# Mutating a nanobody against an ABC transporter substrate-binding protein

A tryptophan in a glycine-rich loop near the N terminus is the most distinctive residue of the site considered here. The target is an ABC transporter substrate-binding protein from Paenibacillaceae, and the binder is a nanobody. All structures and binding changes are computed rather than measured.

Target sequence: MAWGGDPDVIHTLRTMGDIMNRKTEAEAWISEFEKKLQRIRDQIDVRIEPGTTALTFVYYDKEMLIGGEGGTLGKLIYQDYGFRMPDQLKQYADGGTALSLEAFIANPADYYFTQMTDDEMAELTELFKDPLYSTLPAVKNNRIINVSRQKWNYGPYRVDEAVDELIAQMNKLQ

Starting nanobody: QVQLVETGGGLVQPGGSLRLSCTASGFRFVMGIVTWYRQAPGKQRELVAVIEPRDGDTNYTDSVRGRFTISRDNTKNMVYLQMNSLKPEDTAVYYCNVYGKDSWGQGTQVTVSS

The two are predicted to dock like this:
């Protein structure tokens, strides 16, 4: 099972439902969220050129923490929109691995997707001014898409909002 | 590959305290749902506590709520389980795990006996 940098909310709710003895409540929310995701999938109008690569990550404590393909947002990016991870990084598809800055530079992607606060994004932006980073395709072409968070909370409400923000940003690419 | 190591178990009298530690290689705990499980002889492994990624919430099974505290030190890449007011029924091998990863450490034995 793969986990991205944004945890899979369906699996999270099932885990918490089991612990809290609230399985019926959790399954009801999951059912409604799956309906929302299906409506989103039916309405995706943005077409990504086949073979376009993306990397999901967060910049944390001077490391790139790979998001992987398995979270709620990761599944939208890699399954529904059709981006691919760079081949050399596919070993990290499960997510949660720290990638050295050297390895990050050596394995560029066409797009970067992040999920960081404004302060965290400011730190990444400063890093990307360095010529080692400013020439990377996603940086050079302004293809850094951050789903901004004011406070990290992975509850269903916050993930639902993050999905809406991702969709809105993807629609702007048209 | 995720590798997990649990430490801090031991023998303690009822009412005592222990602090368990979990370390990982190949995974940064801040990125995942981290759980403590326990398994007593002849029983199935049961969930004890969970901590959500980053600044996420914590939760506990009813039998430990108010006595056990899960926490995470992101800088050291460590997760802890502080166990207070220990009871004989808390006796078990304790395991940490990252939800969705099929990787388990050796666990650490906690024995509470009068």
């Amino acid at each position: 099972m793969a986990w991205g940098g944004d945890p899979d909310v369906i699996h999270t709710l099932r885990t918490m439902g089991d612990i809290m003895n609230r399985k019926t409540e959790a399954e009801a929310w999951i059912s409604e969220f799956e309906k929302k995701l299906q409506r989103i999938r039916d309405q995706i109008d943005v077409r990504i050129e086949p073979g376009t690569t993306a990397l999901t990550f967060v910049y944390y404590d001077k490391e790139m923490l790979i998001g992987g393909e398995g979270g709620t947002l990761g599944k939208l990016i890699y399954q529904d929109y059709g981006f691919r991870m760079p081949d050399q990084l596919k070993q990290y598809a499960d997510g949660g691995t720290a990638l050295s800055l050297e390895a990050f530079i050596a394995n560029p992607a066409d797009y970067y997707f992040t999920q960081m606060t404004d302060d965290e994004m400011a730190e990444l932006t400063e890093l990307f001014k360095d010529p080692l980073y400013s020439t990377l395709p996603a940086v050079k072409n302004n293809r850094i898409i951050n789903v901004s968070r004011q406070k990290w909370n992975y509850g269903p409400y916050r993930v639902d909002e993050a999905v809406d923000e991702l969709i809105a940003q993807m629609n702007k690419l048209q | 590959q995720v590798q997990l190591v649990e430490t801090g178990g031991g023998l303690v009298q009822p009412g005592g305290s222990l602090r368990l530690s979990c370390t990982a290689s190949g995974f940064r705990f801040v990125m995942g749902i981290v759980t403590w499980y326990r398994q007593a002889p002849g029983k199935q492994r049961e969930l004890v506590a969970v901590i959500e990624p980053r600044d996420g919430d914590t939760n506990y099974t009813d039998s430990v709520r108010g006595r056990f505290t899960i926490s995470r030190d992101n800088t050291k890449n460590m997760v802890y389980l502080q166990m207070n007011s220990l009871k004989p029924e808390d006796t078990a091998v304790y395991y940490c795990n990252v939800y969705g990863k099929d990787s388990w450490g050796q666990g650490t034995q906690v024995t509470v006996s009068s």

Numbering runs sequentially along each chain and follows no antibody scheme. Each mutant is made from, and compared with, the working design, meaning the best nanobody so far. Its mutations carry forward only if it is predicted to do better.

## R28->Y and K101->R

In CDR1, R28 forms a salt bridge with target E63, rests on L65 and pairs its backbone with that of G96. In CDR3, K101 hydrogen-bonds to the backbone of target D94. Modelled in complex with the target, the mutant carrying R28->Y and K101->R is seemingly a much weaker binder. No reliable pose emerges. Losing the salt bridge is a plausible cause, although this mutant cannot separate the two mutations.

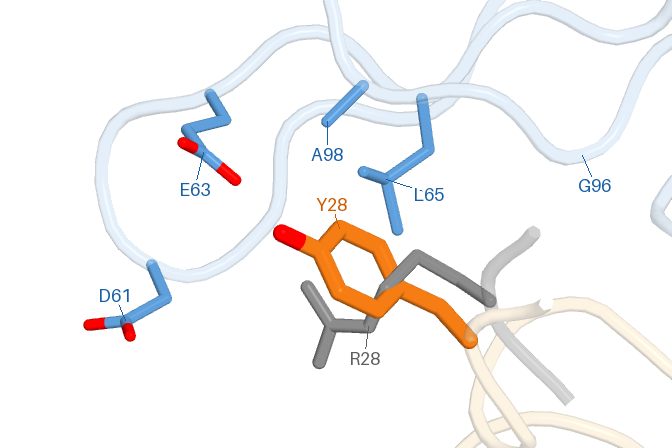
R28->Y is shown with the old side chain in gray, the new one in orange, and target residues including E63, L65 and G96 in blue. The close-ups each come from a single predicted structure, whose polar contacts are dashed; the text goes by what most predictions agree on, which may be fewer bonds.

## I33->L and R54->Y

I33 in CDR1 contacts target P7 and T12. R54 in CDR2 lies against target W152 and Y154, hydrogen-bonding to Y154 and the Q115 backbone. With I33->L and R54->Y, the nanobody is predicted to gain affinity, and both mutations are kept. L33 only grazes target T12, while Y54 settles against target V58, Y60 and R149. An aromatic ring probably suits their hydrocarbon and planar surfaces, but the credit belongs to the pair.

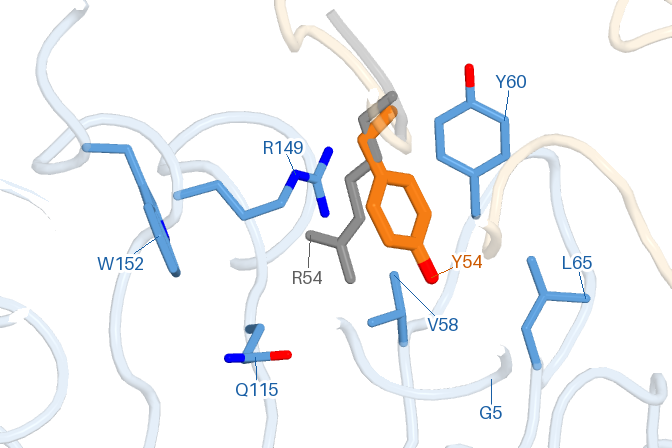
R54->Y is shown with target V58, Y60, Q115, R149 and W152.

## R28->F and Y54->F

R28->F replaces the partner of target E63 and G96, and Y54->F removes the hydroxyl from the ring touching target V58, Y60 and R149. In the prediction, this pair falls far short of the working design. The complex cannot be placed with confidence. The missing arginine is again a suspect, though the hydroxyl may also matter.

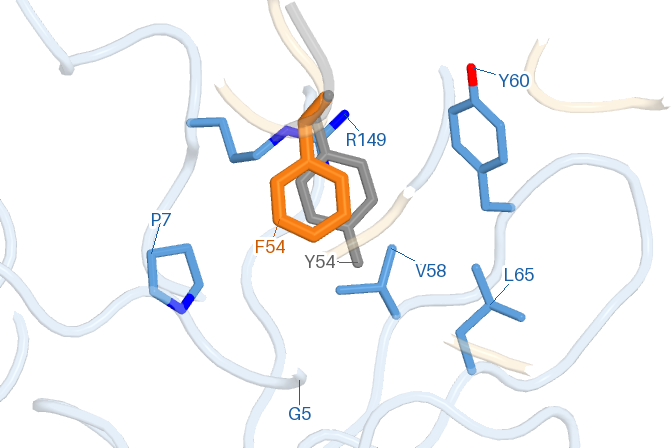
Y54->F is laid onto the earlier design's pose, beside target V58, Y60 and R149.

## P53->L

P53 in CDR2 has no persistent contact with the target. Should P53->L be made, recognition is expected to deteriorate sharply. Leucine finds no steady partner either, and the nanobody shifts. Binder F27 and R28 leave target G96, and binder M31 leaves target L65, while new contacts form with target W3, D61 and L65. Proline restricts the backbone, so it may hold CDR2 in a useful shape.

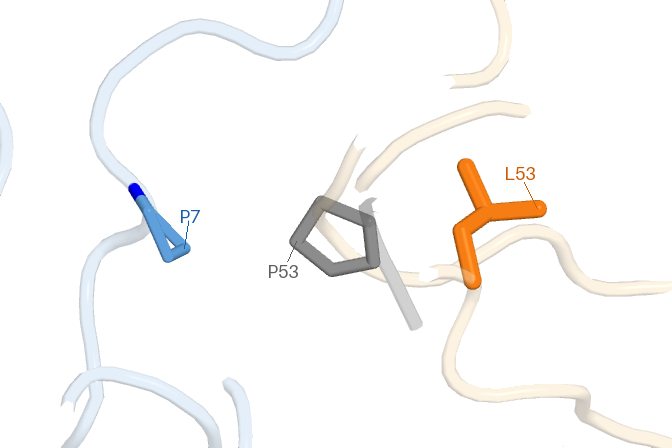
P53->L is shown beside target P7.

## Y54->G

Y54->G deletes the CDR2 side chain that meets target V58, Y60 and R149. The modelled mutant appears to be a weaker binder. The pose moves, with G54 only brushing target W3 and binder L33 gaining contact with target T12. The tyrosine's packing probably contributes, although glycine may also loosen the loop.

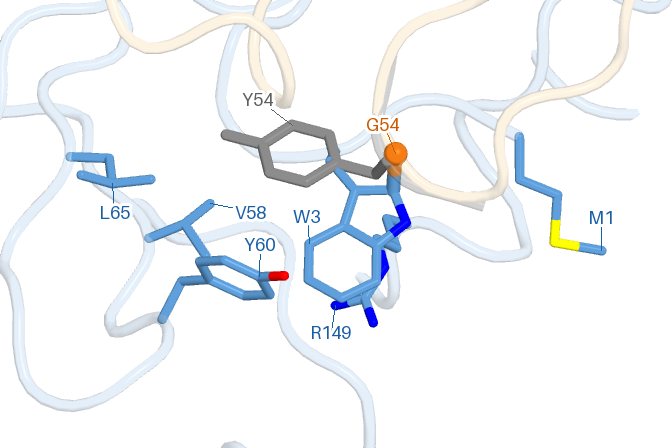
Y54->G is shown with target W3, V58, Y60 and R149.

## R28->M

R28->M puts a flexible, uncharged chain where CDR1 engages target E63 and G96. The mutant is predicted to lose a great deal of affinity, and it yields no trustworthy pose. Methionine could in principle keep the backbone hydrogen bond, so the lost salt bridge is the likelier cause. That reading also fits the tyrosine and phenylalanine mutants at this position.

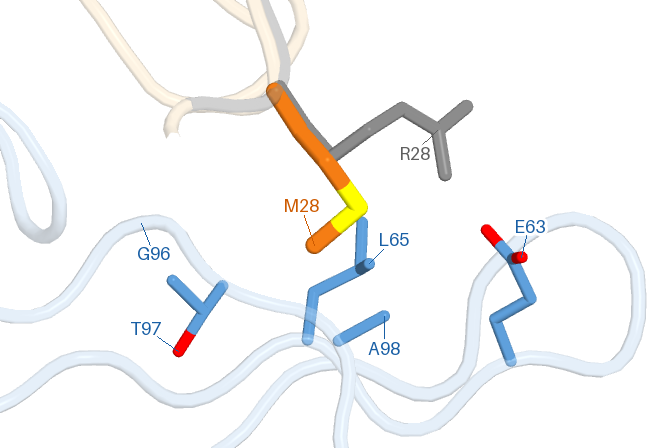
R28->M is laid onto the earlier design's pose, near target E63, L65 and G96.

## P53->F and V98->T

P53->F in CDR2 and V98->T in CDR3 alter residues without lasting target contacts. Together they are computed to underperform the working design. Neither new side chain engages steadily, but the nanobody moves, giving up contacts with target G96 and L65 and making others with A2, W3 and Y60. The resemblance to P53->L suggests a structural role for proline, without excluding an effect of threonine.

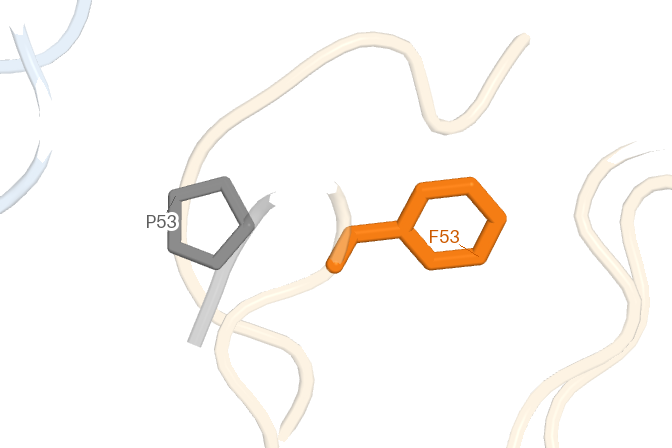
P53->F is shown with the old binder laid onto the new pose and no target residue close enough to draw.

## Y99->N

Y99 in CDR3 leans on target H11 and hydrogen-bonds to it. Should Y99->N be made, recognition is expected to improve greatly, and the mutation joins the working design. N99 hydrogen-bonds to the backbone of target G4 and G5 and touches P7, while the backbone of binder G100 now bonds to target H11. Binder L33 gains target T12 and binder L47 gains target D18, although binder K101 loses target D94. A compact amide probably suits the accessible backbone of the glycine loop better than a bulky ring does.

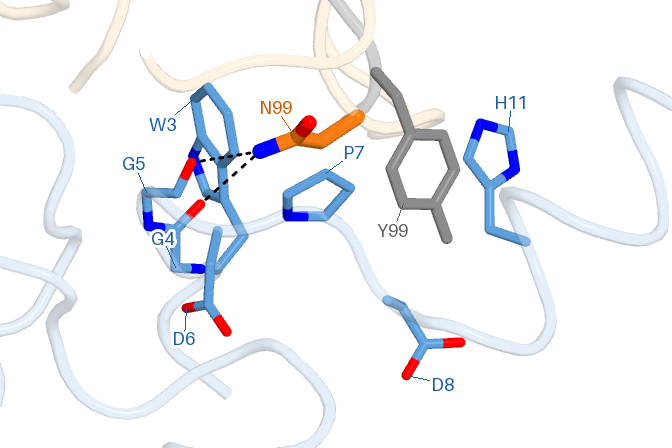
Y99->N is shown with target G4, G5, P7 and H11.

## F27->S and Y54->H

F27 in CDR1 covers target W3, G5 and G96, while Y54 retains target V58, Y60 and R149. Modelled with F27->S and Y54->H, the nanobody seems a weaker binder. S27 scarcely reaches target W3, G4 and G96, and H54 keeps only target R149. Binder M31 trades target G96 for V58. Reduced nonpolar packing at either position could be responsible.

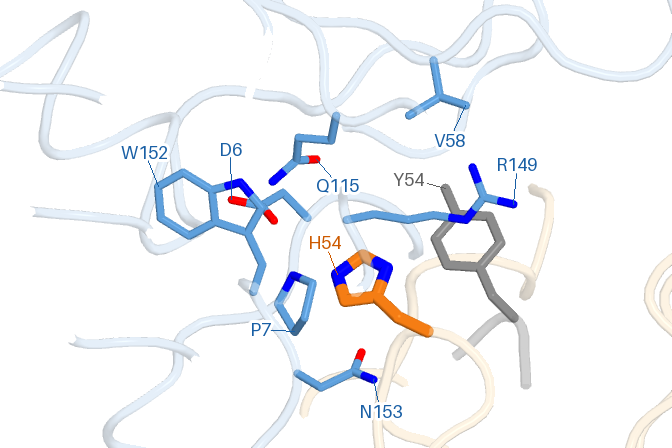
Y54->H is shown with target V58, R149 and W152.

## F27->V

F27->V shrinks the side chain against target W3, G5 and G96 but leaves it hydrophobic. The mutant is predicted to keep about the same affinity, so F27 stays. Valine contacts target G4 and G96, suggesting that a smaller nonpolar group is sufficient here.

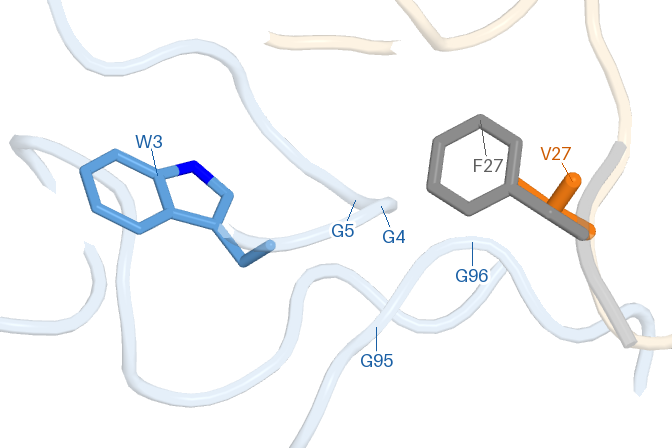
F27->V is shown with target W3, G4, G5 and G96.

## N59->E

N59->E adds a negative charge to a CDR2 position that touches target I19. In the computation it roughly matches the working design and is not retained. E59 reaches target M16 as well as I19, and binder D55 gains a salt bridge with target R149. The contacts do not explain why these additions bring no benefit.

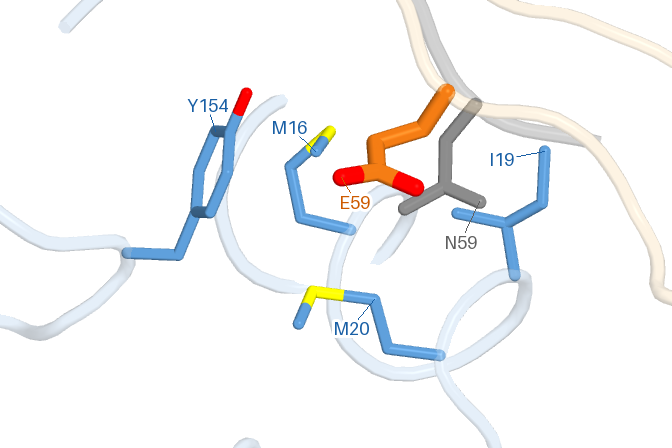
N59->E is shown with target M16, I19, M20 and Y154.

## Y54->R and N99->Y

Y54->R and N99->Y restore two starting residues, replacing the ring against target V58, Y60 and R149 and the amide against target G4, G5 and P7. Should both be made, predicted recognition deteriorates severely. R54 bonds to the backbone of target Q115 and forms a salt bridge with E120, but sits near the positive charge of target R149. Y99 touches target A2 and H11, and the hydrogen bonds from binder positions 99 and 100 disappear. Charge repulsion and the lost bonds may both contribute.

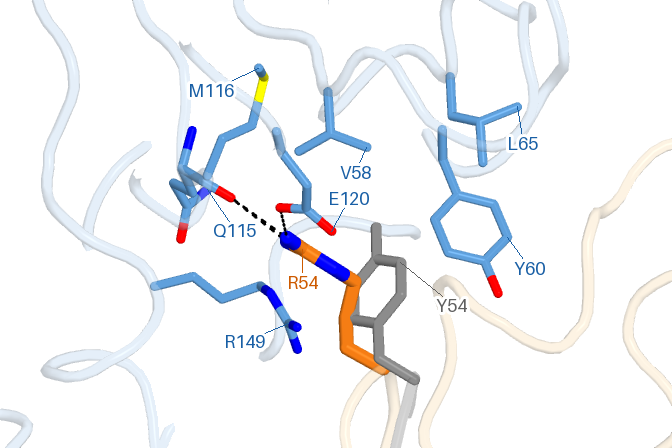
Y54->R is shown with target V58, Q115, E120 and R149.

## K101->R

K101 in CDR3 now rests against target W3. The K101->R mutant, modelled in the complex, is seemingly a stronger binder and becomes the working design. R101 keeps that contact and adds hydrogen bonds to the backbone of target G4 and D94. Its broad guanidinium group can probably bridge carbonyls that lysine cannot span. This points to R28->Y as the likely liability in their earlier pairing, although the surrounding design has since changed.

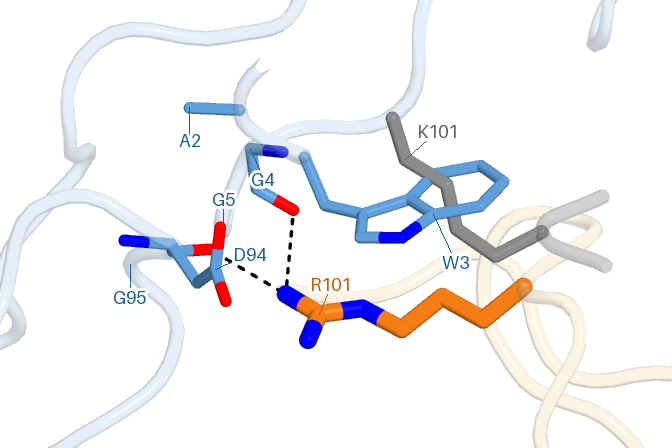
K101->R is shown with target W3, G4 and D94.

## G100->D

G100 in CDR3 hydrogen-bonds through its backbone to target H11. The G100->D mutant is expected to lose affinity. The bond disappears, aspartate merely skims target W3, H11 and T15, and binder E52 loses target M16. Glycine may permit a close backbone approach that aspartate hinders.

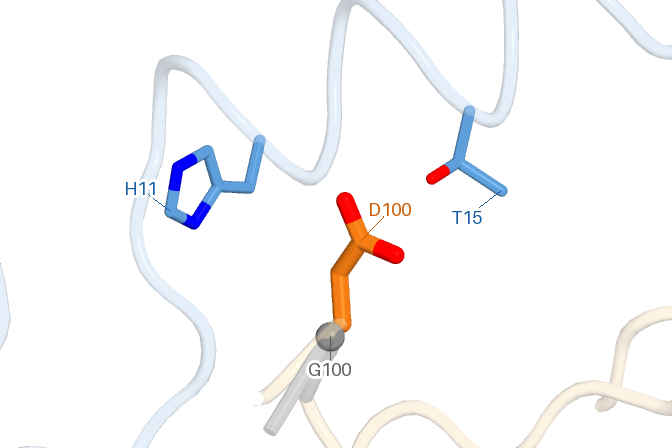
G100->D is shown with target H11 and T15.

## E52->D

E52->D shortens a CDR2 side chain lying against target M16 and Y154 while preserving its charge. It is computed to underperform the working design by a wide margin. D52 retains only target Y154, and the pose shifts. Despite new contacts with target D61, P7 and W152, CDR1 loses interactions with target G5, L65 and G96. Glutamate's extra reach seems to help seat the whole nanobody.

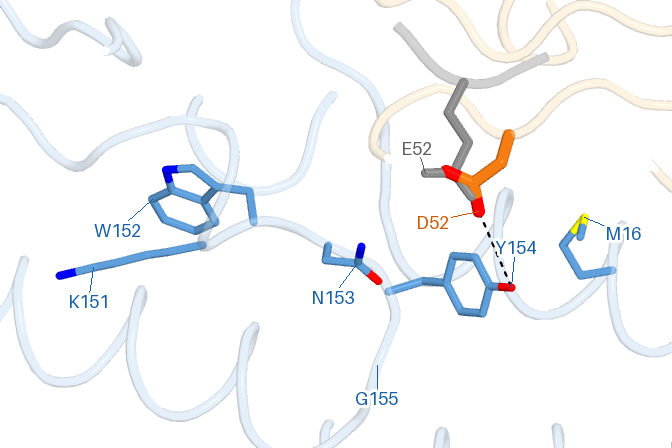
E52->D is shown with target M16, W152 and Y154.

## Y54->M and N99->K

Y54->M replaces the ring on target V58, Y60 and R149, and N99->K replaces the amide bonded to target G4 and G5. Should both be made, recognition is predicted to deteriorate greatly. M54 keeps the same neighbours, whereas K99 lies against target D6 and P7 without those bonds. Binder M31, L33 and E52 also lose contacts, though binder D55 pairs with target R149. The missing amide is a likely cause, but its effect is not isolated.

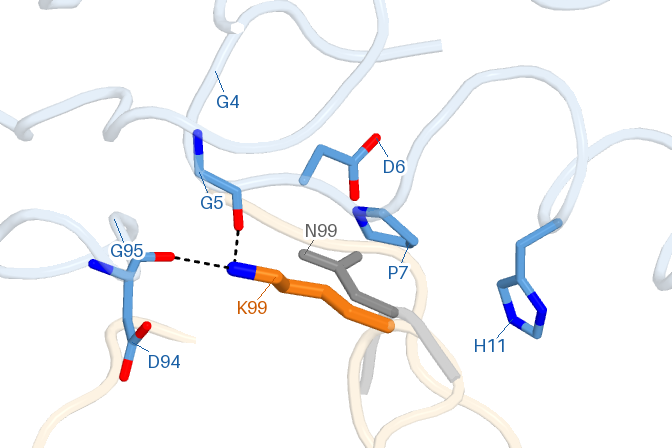
N99->K is shown with target G4, G5, D6 and P7.

## L33->M and Y54->F

L33 in CDR1 contacts target P7, T12 and T15, and Y54 still meets target V58, Y60 and R149. Modelled with L33->M and Y54->F, the nanobody appears to bind more weakly. M33 loses target P7, while F54 keeps its neighbours and adds target L65. Binder V50 and E52 both lose target M16. Looser packing along the target helix may explain the result, and either mutation could cause it.

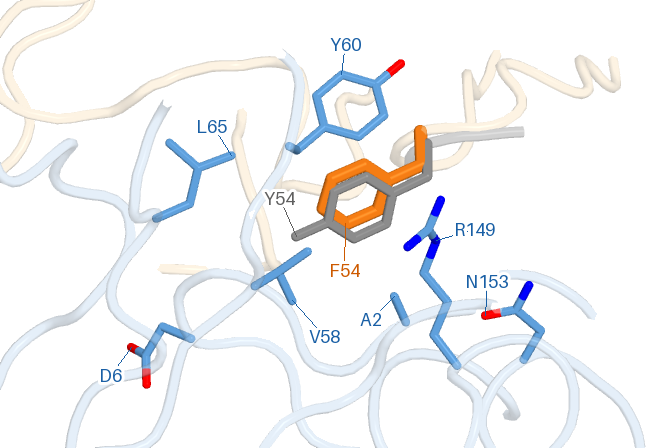
Y54->F is shown with target V58, Y60, L65 and R149.

## The design carrying I33->L, R54->Y, Y99->N and K101->R

The best design overall combines these four mutations. Its interface is modelled with confidence, and it is predicted to bind far better than the starting nanobody.

Final nanobody: QVQLVETGGGLVQPGGSLRLSCTASGFRFVMGLVTWYRQAPGKQRELVAVIEPYDGDTNYTDSVRGRFTISRDNTKNMVYLQMNSLKPEDTAVYYCNVNGRDSWGQGTQVTVSS

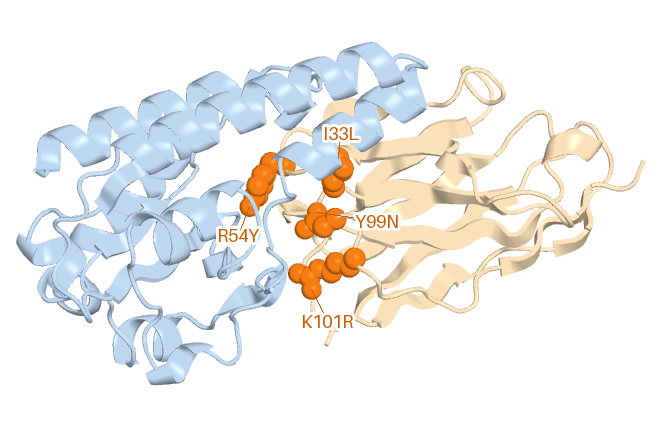
The whole final complex is shown with the target in pale blue, the binder in pale orange, and the side chains that differ from the start as orange spheres.

The predictions favor a CDR3 that hydrogen-bonds to the target's accessible backbone. Asparagine at 99 serves target G4 and G5, arginine at 101 bridges target G4 and D94 beside W3, and glycine between them bonds to target H11. In CDR1, they favor arginine at 28 opposite target E63, with nonpolar side chains around it. Phenylalanine or valine serves at 27, while leucine at 33 is supported only through paired mutations. In CDR2, they favor full-length glutamate at 52, proline at 53, and tyrosine at 54 against target V58, Y60 and R149, whereas position 59 accepts asparagine or glutamate.

The changes to avoid, on these predictions, are removing the charge at binder position 28, shortening 52, replacing the proline at 53, stripping away the packing at 54, and placing a large side chain at 99 or aspartate at 100.